# Interface chemistry of an antibody designed against an AlpA family regulator

The target was an AlpA family transcriptional regulator from Rhodobacterales, or possibly one domain of it. The site addressed by the antibody Fv comprised helices and adjoining loops bearing both charged and aromatic side chains.

Target sequence: MVEKTEKYRTFAEVASRYHTSRSTIYRWLSDPVARFPRPFRIGHRCLWRSADLDAFDEGFHQQSEGSSK

Starting Fv: VH: EVQLVESGGGLVKPGGSLKLSCAASGFTISEGAMSWVRQTPEKRLEWVAMIRSDGSKKYYPDSVKGRFTISRDNAKNTLYLQMSSLRSEDTAMYYCARQILIGNGAYWGQGTLVTVSA VL: DIQMTQSPASQSASLGESVTITCLASQTVSYYLAWYQQKPGKSPQLLIYAASSLADGVPSRFSGSGSGTKFSFKISSLQAEDFVSYYCQQYFRIPATFGGGTKLEIK

Predicted complex (target, then binder):
């Protein structure tokens, strides 16, 4: 059985990834039509799953292997 | 300023090969998915390859699968498209693109022309 | 593959008028539909994403609507620079496919 390791991205990493500002990320999160991935909150930090950001970049169903997870 | 600059296009005979390069500046390609899109002489746009941020997945339509290979060198901030077994229908302007379709996240280069003719 | 049927292929209009361009998907693409503008000699530029959301810096005279299989793109109060080509793209399912394009010509 292959174990999956979740990787998380910080707010700063997400802002860098999309070449944008913190305020723009908040605007995307408040726009339900944009469907920007939701972060998890752990204490005072916002963290995104890398898999959710990859799926958002690709803009589709995960292929058969990815969509069940 | 985000820039994507393609190179490596040219004239090639059917059955031939070319390797396209795309130099990125103003952002780090390792942070997101990258794509190649072509525009035919009839002005049709066709997506031809996508690669995940870490290179772990690559995607191709059936029209080029097995003939084209997308790759990335994140250290050089450069995207590649290796094309082989070229056909006349592969004649097109080839664009390197960052297709993150939110805000202003879609960036396209100026393209490099590939002409496949006998 | 999801096929995108874009209509019309060409459209004539005058300055100040409004035009509507339609894309039909062969299968649902939910709202994962983008619209691009392409000026002669240039690469496509994103105008609309998620069917109806304006990309940053895009004038409000551009709008998009629809979901599922039918999508509309409208330009209100046409300006001289708007007489170029437009494309839709679905990004719901690989391969991400484009409509055939619409060339907008000044009457």
């Amino acid at each position: 059985m292959v174990e999956k390791t979740e990787k998380y991205r910080t707010f700063a990493e997400v802002a860098s990834r999309y070449h944008t500002s913190r305020s723009t990320i908040y605007r995307w999160l408040s726009d339900p039509v944009a469907r920007f991935p939701r972060p998890f909150r752990i204490g005072h930090r916002c963290l995104w799953r890398s898999a959710d950001l990859d799926a958002f970049d690709e803009g589709f169903h995960q292929q058969s292997e990815g969509s069940s997870k | 300023e985000v820039q994507l600059v393609e190179s490596g296009g040219g004239l090639v005979k059917p059955g031939g090969s070319l390797k396209l390069s795309c130099a990125a500046s103003g952002f780090t390609i390792s942070e997101g998915a990258m794509s190649w899109v072509r525009q035919t002489p009839e002005k049709r746009l066709e997506w031809v390859a996508m690669i995940r941020s870490d290179g772990s997945k690559k995607y191709y339509p059936d029209s080029v699968k097995g003939r084209f290979t997308i790759s990335r060198d994140n250290a050089k901030n450069t995207l590649y498209l290796q094309m082989s077994s070229l056909r006349s229908e592969d004649t097109a302007m080839y664009y390197c693109a960052r297709q993150i379709l939110i805000g202003n996240g879609a960036y396209w280069g100026q393209g490099t022309l590939v002409t496949v003719s006998a | 593959d999801i096929q995108m049927t874009q209509s019309p292929a060409s459209q004539s209009a005058s300055l100040g008028e409004s035009v509507t361009i339609t894309c039909l998907a062969s299968q649902t693409v939910s709202y994962y539909l983008a619209w691009y503008q392409q000026k002669p000699g240039k690469s496509p530029q994103l105008l609309i994403y998620a069917a109806s959301s304006l990309a940053d810096g895009v004038p409000s005279r551009f709008s998009g609507s629809g979901s599922g299989t039918k999508f509309s793109f409208k330009i209100s109060s046409l300006q001289a620079e708007d007489f170029v080509s437009y494309y839709c793209q679905q990004y719901f399912r690989i391969p991400a496919t484009f409509g055939g394009g619409t060339k907008l010509e000044i009457k």

All structures and changes in binding were computed predictions, and none was measured experimentally. Residues were numbered sequentially along each chain, not by an antibody convention. Each variant was made from, and compared with, the best design so far, termed the incumbent.

## The periphery and the approach to target residues 57–60

The first variant combined heavy-chain K57N with light-chain A50M. The lysine had formed a salt bridge with target E65, and the alanine had rested against target V33. Predicted binding was essentially unchanged, so neither mutation was kept. The bridge disappeared, as did light-chain Y31's packing against target R35, while the methionine reached target V33 and A34. Gains and losses may have cancelled.

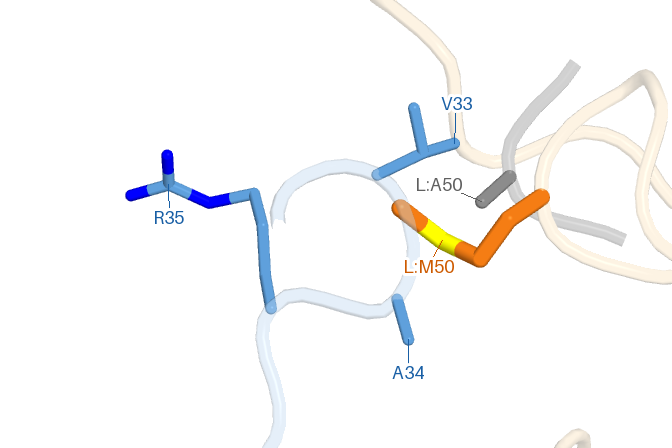
Light-chain A50M beside target V33, A34 and R35, with the old side chain in gray, the new in orange and target residues in blue. The close-ups each come from a single predicted structure, whose polar contacts are dashed; a bond that most other predictions lack is treated as absent in the text.

Heavy-chain A106P and light-chain Y91H replaced an alanine without steady target contact and a tyrosine that grazed target E58, G59 and F60. The pair was predicted to strengthen binding and became the incumbent. Neither position changed its contacts, although heavy-chain Y107 now met target H19, and light-chain R93 met target Q62. An indirect effect on loop shape was plausible, but could not be assigned to either mutation.

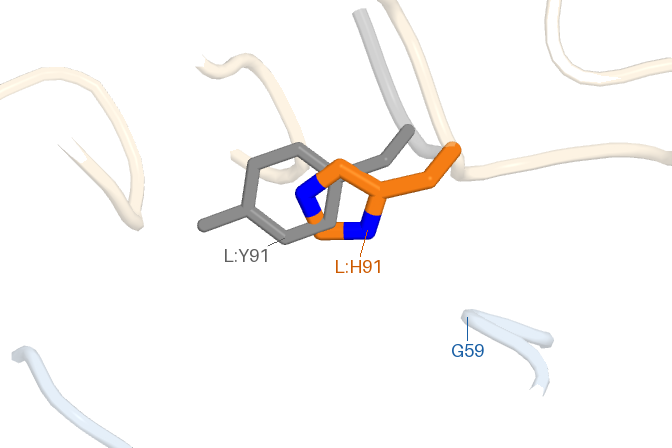
Light-chain Y91H beside target G59.

Heavy-chain G32R altered a glycine in marginal contact with target R17 and D57. It was predicted to weaken binding and was discarded. The complex could not be modelled reliably, so a lack of room for arginine remained only a conjecture.

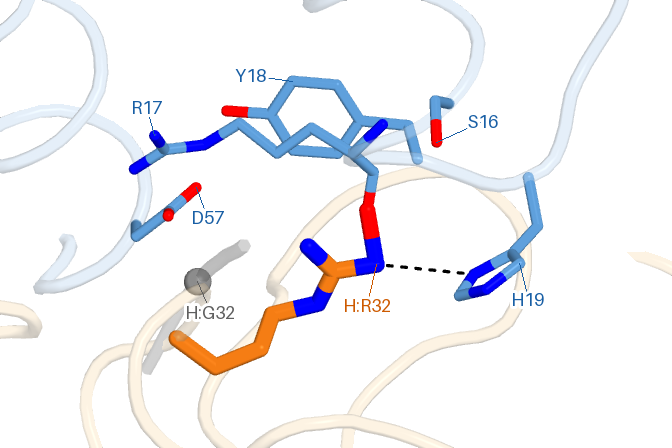
Heavy-chain G32R with target S16, R17, Y18, H19 and D57.

Heavy-chain Q99R replaced a glutamine that only brushed target D57. Binding was predicted to strengthen, and the mutation was retained. The arginine hydrogen-bonded to the backbone of target D57 and E58, probably because its long, cationic side chain could reach carbonyl oxygens in this acidic stretch. Elsewhere, heavy-chain R98 no longer lay close to the like-charged target R17, and light-chain Y31 lost its hydrogen bond to target R35.

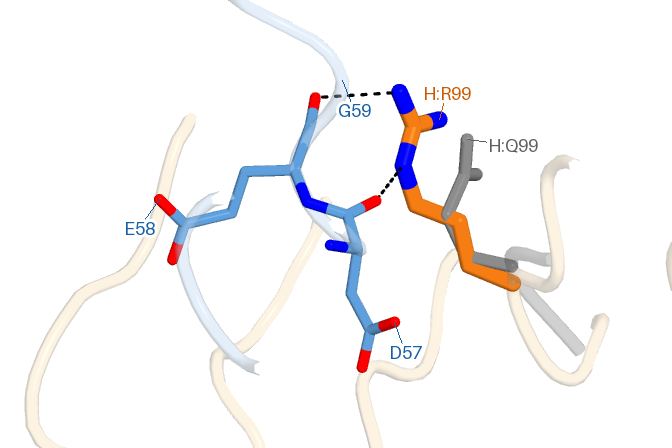
Heavy-chain Q99R with target D57, E58 and G59.

## Target D54 and the aromatic surface

The next variant carried heavy-chain S53Q and light-chain D56N. The serine had hydrogen-bonded to target D54, whereas the aspartate scarcely reached target R27 in the incumbent. Together they were predicted to weaken binding greatly and were rejected. The glutamine lay against target R17 instead, and heavy-chain E31 lost its backbone hydrogen bond to that residue. A new salt bridge from heavy-chain R52 to target D54, and packing of heavy-chain A33 against target D57, apparently did not compensate.

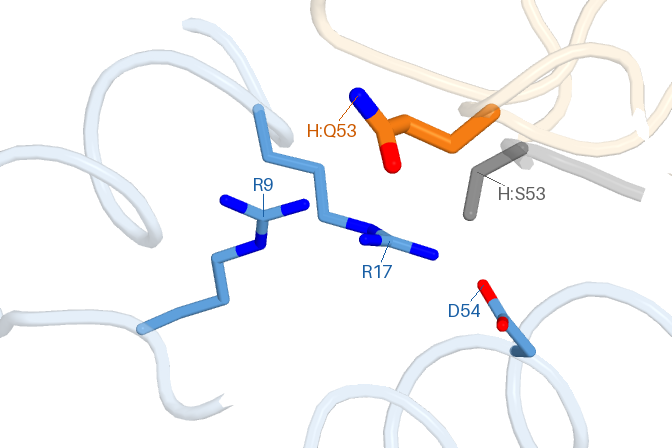
Heavy-chain S53Q with target R9, R17 and D54.

Heavy-chain G103H was paired with light-chain F92W. The glycine had skirted target W28; the phenylalanine had engaged target H61 through packing and a hydrogen bond between backbones. Predicted binding weakened sharply, and the incumbent stood. No dependable pose emerged, so although either larger side chain might have crowded the interface, the cause was unresolved.

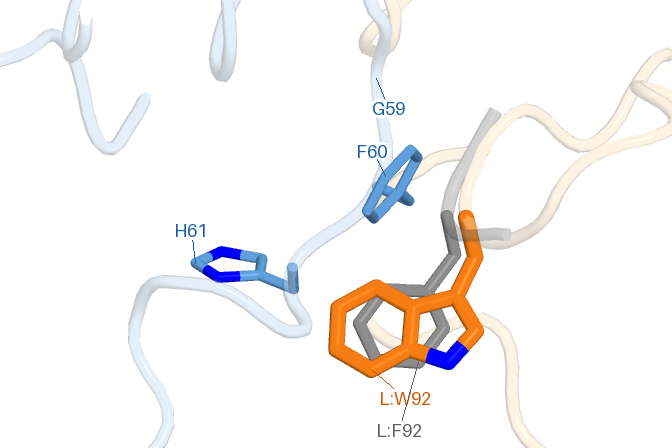
Light-chain F92W with target G59, F60 and H61, the variant superimposed on the earlier design's pose.

Heavy-chain D54Q and I102V followed. The aspartate had formed a salt bridge with target K4 while lying near the like-charged target D54, and the isoleucine had contacted target W28 and F56. This variant was predicted to weaken binding substantially and was dropped. The glutamine merely grazed target R9, while valine kept both aromatic partners. The lost bridge, the smaller hydrophobic side chain, or both may have outweighed any relief from repulsion.

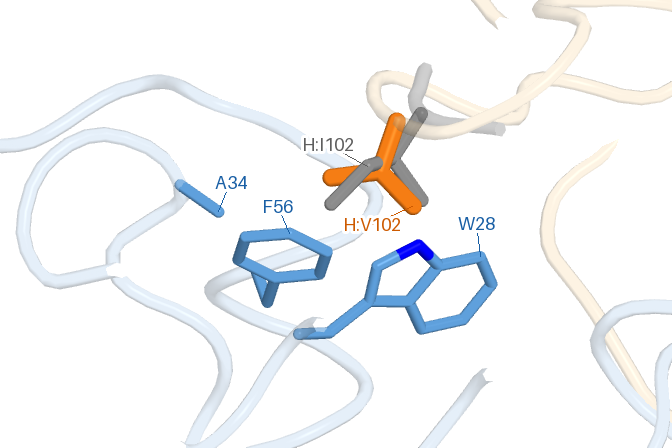
Heavy-chain I102V with target W28, A34 and F56.

Heavy-chain G103S changed only the glycine bordering target W28. It was predicted to weaken binding and was not kept, even though the serine gained a hydrogen bond to the backbone of target Y18. The loop may have depended on glycine's small size or conformational freedom, which would also fit the histidine variant.

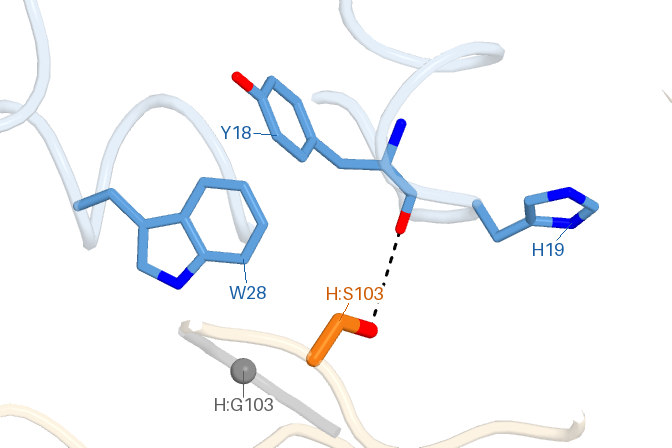
Heavy-chain G103S with target Y18, H19 and W28.

Light-chain Y32F removed the hydroxyl from a tyrosine that hydrogen-bonded to and leaned against target H61. The prediction was weaker binding, so tyrosine remained. The pose shifted, bringing the phenylalanine against target A34, F56 and H61, and light-chain I94 against target E58. The hydroxyl had probably helped set an orientation that extra packing could not make up for.

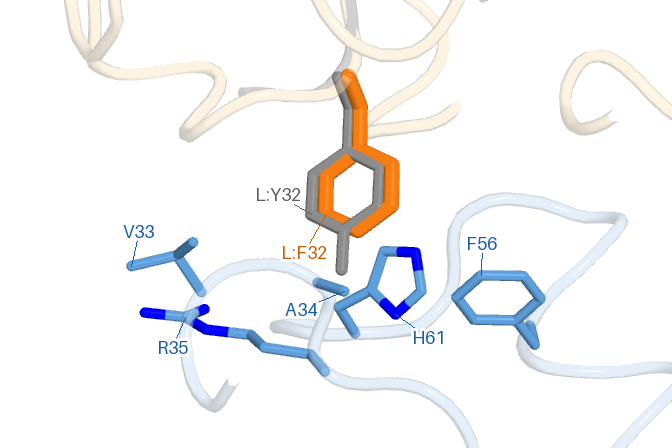
Light-chain Y32F with target V33, A34, R35, F56 and H61, the old binder superimposed on the new pose.

## Heavy-chain contacts with target E58 and R17

Heavy-chain R52I and R98F were introduced together. The former arginine had bridged to target E58 and rested on target D54, near the like-charged target K4; the latter had hydrogen-bonded to the backbone of target R17. Binding was predicted to weaken severely, and both mutations were discarded. Without a trustworthy pose, the loss of these polar interactions was a likely but unconfirmed explanation.

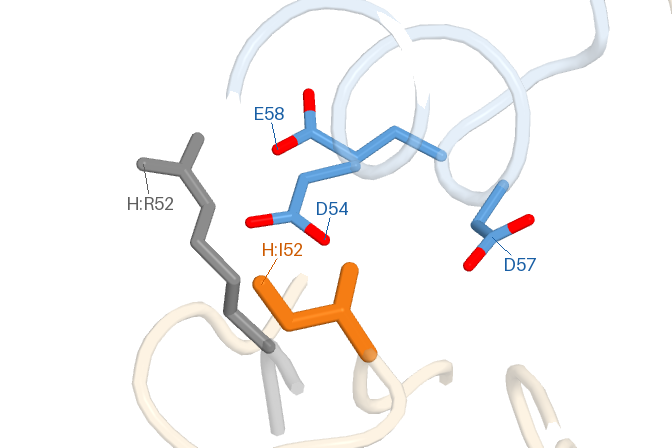
Heavy-chain R52I with target D54, D57 and E58.

Heavy-chain M50N replaced a methionine lying against target E58. A large predicted weakening of binding left the incumbent in place. The shorter asparagine hardly reached that glutamate, and heavy-chain R98 again approached the positive target R17. Methionine probably supplied useful nonpolar cover, since even a charged residue has carbon atoms to pack against.

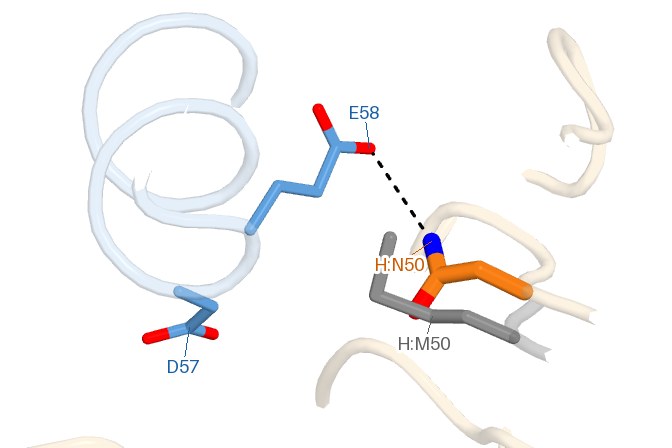
Heavy-chain M50N with target D57 and E58.

Heavy-chain S56G and R98Y changed a serine with no stable target contact and the arginine bonded to the backbone of target R17. They were predicted to weaken binding and were set aside. Tyrosine preserved that bond, heavy-chain E31 gained contact with target R17, and heavy-chain Y107 hydrogen-bonded to target H19. The contacts therefore did not explain the result.

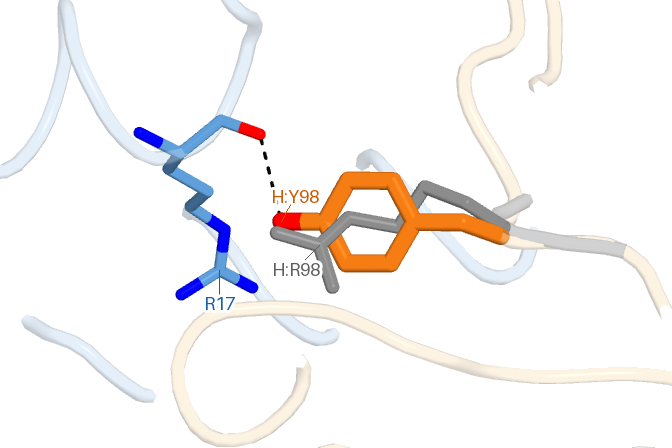
Heavy-chain R98Y beside target R17.

## The light-chain edge at target residues 31–35

Light-chain Y31N and S53R replaced a tyrosine by then lacking steady target contact and a serine just within reach of target D31. This variant was predicted to strengthen binding and became the incumbent. The asparagine hydrogen-bonded to target R35, as did light-chain Y32, while the arginine formed a salt bridge with target D31 and lay across it and target V33. Better polar pairing at either position may have been responsible, despite heavy-chain I100 losing its packing with target Y18.

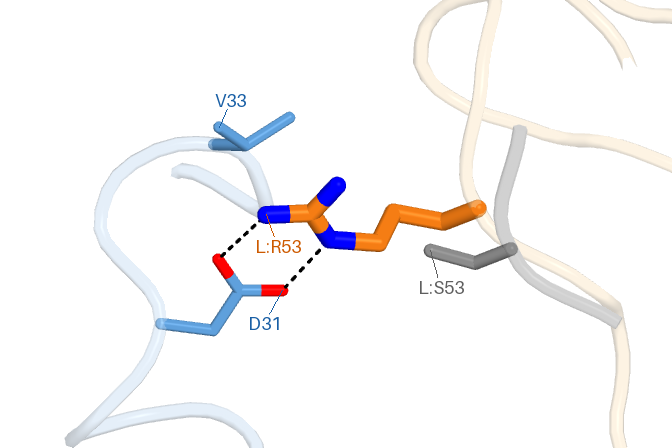
Light-chain S53R with target D31 and V33.

## The surroundings of target E58, H19 and F56

Heavy-chain Y59F altered a tyrosine that both packed against and hydrogen-bonded to target E58. Predicted binding stayed about level, and the incumbent was unchanged. The ring contact survived, but the hydrogen bond was lost, along with that between light-chain Y32 and target R35. This hydroxyl thus appeared dispensable.

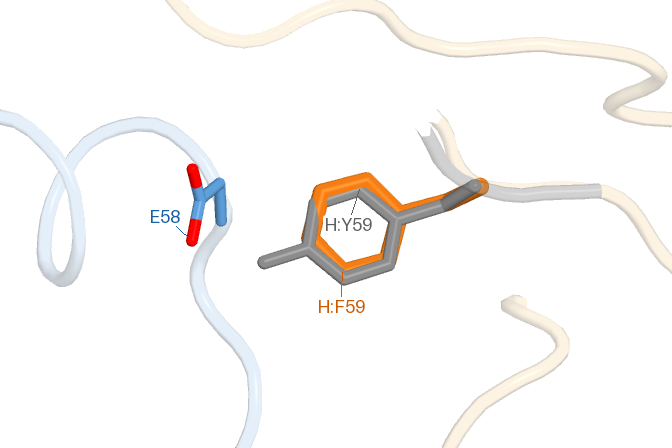
Heavy-chain Y59F beside target E58.

Heavy-chain R52K and R98K exchanged the arginine contacting target D54 and E58 and the arginine bonded to the backbone of target R17. Binding was predicted to remain much the same, so the pair was not adopted. Heavy-chain K52 touched both acidic residues without the salt bridge to target E58, and heavy-chain E31 lost its hydrogen bond to target S16. Heavy-chain K98 kept the backbone bond and added packing and a hydrogen bond with target H19, possibly offsetting those losses.

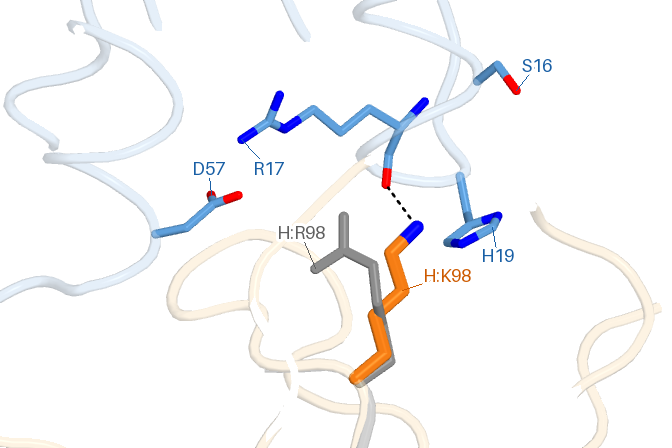
Heavy-chain R98K with target S16, R17, H19 and D57.

Heavy-chain R98K was then combined with heavy-chain T28N, replacing the same arginine at target R17 and a threonine without a steady target partner. Predicted binding strengthened, and both mutations were carried forward. The lysine again engaged target H19 and the R17 backbone, heavy-chain I100 regained target Y18, and the asparagine made no lasting contact. The lysine seemed the likelier contributor, with heavy-chain R52 now intact, but it was never tested alone.

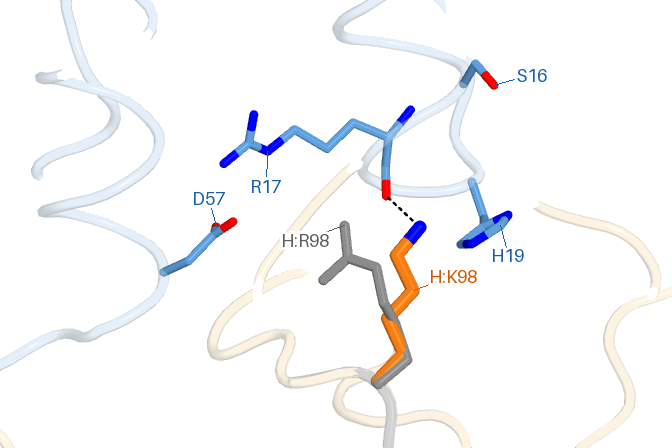
Heavy-chain R98K among target S16, R17, H19 and D57.

Heavy-chain L101I accompanied light-chain Y49L. The original leucine had lightly touched target residues 56–59, and the framework tyrosine had rested on target A34. The combination was predicted to weaken binding greatly and was rejected. Isoleucine settled against target F56, but the new light-chain leucine made no steady contact. Loss of the aromatic ring, or strain from a β-branched residue in the heavy-chain loop, could have been the cause.

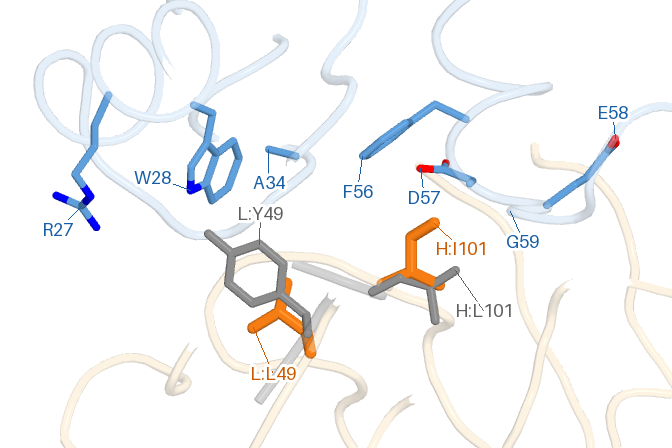
Heavy-chain L101I and light-chain Y49L with target R27, W28, A34 and residues 56–59.

## The interface as a whole

The best design carried heavy-chain T28N, R98K, Q99R and A106P with light-chain Y31N, S53R and Y91H. It was predicted to bind far more strongly than the starting Fv, and its interface was modelled with confidence.

Final Fv: VH: EVQLVESGGGLVKPGGSLKLSCAASGFNISEGAMSWVRQTPEKRLEWVAMIRSDGSKKYYPDSVKGRFTISRDNAKNTLYLQMSSLRSEDTAMYYCAKRILIGNGPYWGQGTLVTVSA VL: DIQMTQSPASQSASLGESVTITCLASQTVSNYLAWYQQKPGKSPQLLIYAASRLADGVPSRFSGSGSGTKFSFKISSLQAEDFVSYYCQQHFRIPATFGGGTKLEIK

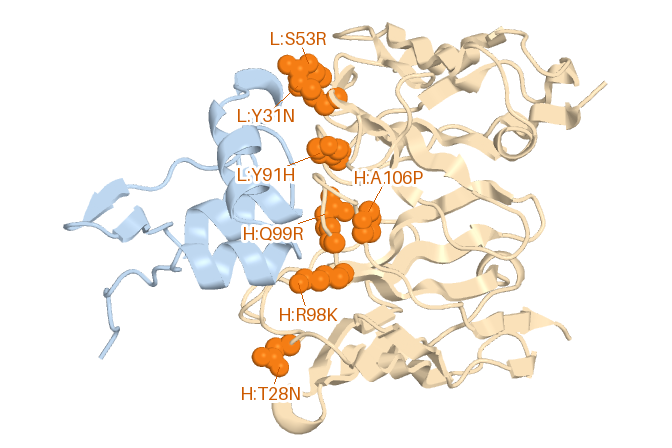
The final complex, with the target in pale blue, the binder in pale orange and side chains differing from the start as orange spheres.

Around the acidic target D54, D57 and E58, the predictions favored positive charge supported by packing: heavy-chain R99 for backbone hydrogen bonds, a long nonpolar side chain at heavy-chain 50 and an aromatic ring at heavy-chain 59. Paired mutations suggested, less firmly, a basic residue at heavy-chain 52, a small hydrogen-bonding one at heavy-chain 53, and lysine at heavy-chain 98 facing target R17 and H19.

Across the rest of the site, the favored design placed heavy-chain I102 against target W28 and F56, light-chain Y49 against target A34, and light-chain H91, F92 and I94 along target residues 59–61. Light-chain N31 and R53 supplied polar partners for target R35 and D31, respectively.

The predictions disfavored enlarging heavy-chain G32 or G103, exchanging heavy-chain M50 for a short polar residue, and removing the hydroxyl of light-chain Y32. Aromatic residues at heavy-chain 98 and smaller ones at heavy-chain 102 or light-chain 49 also fared poorly, although each was tested only alongside another mutation.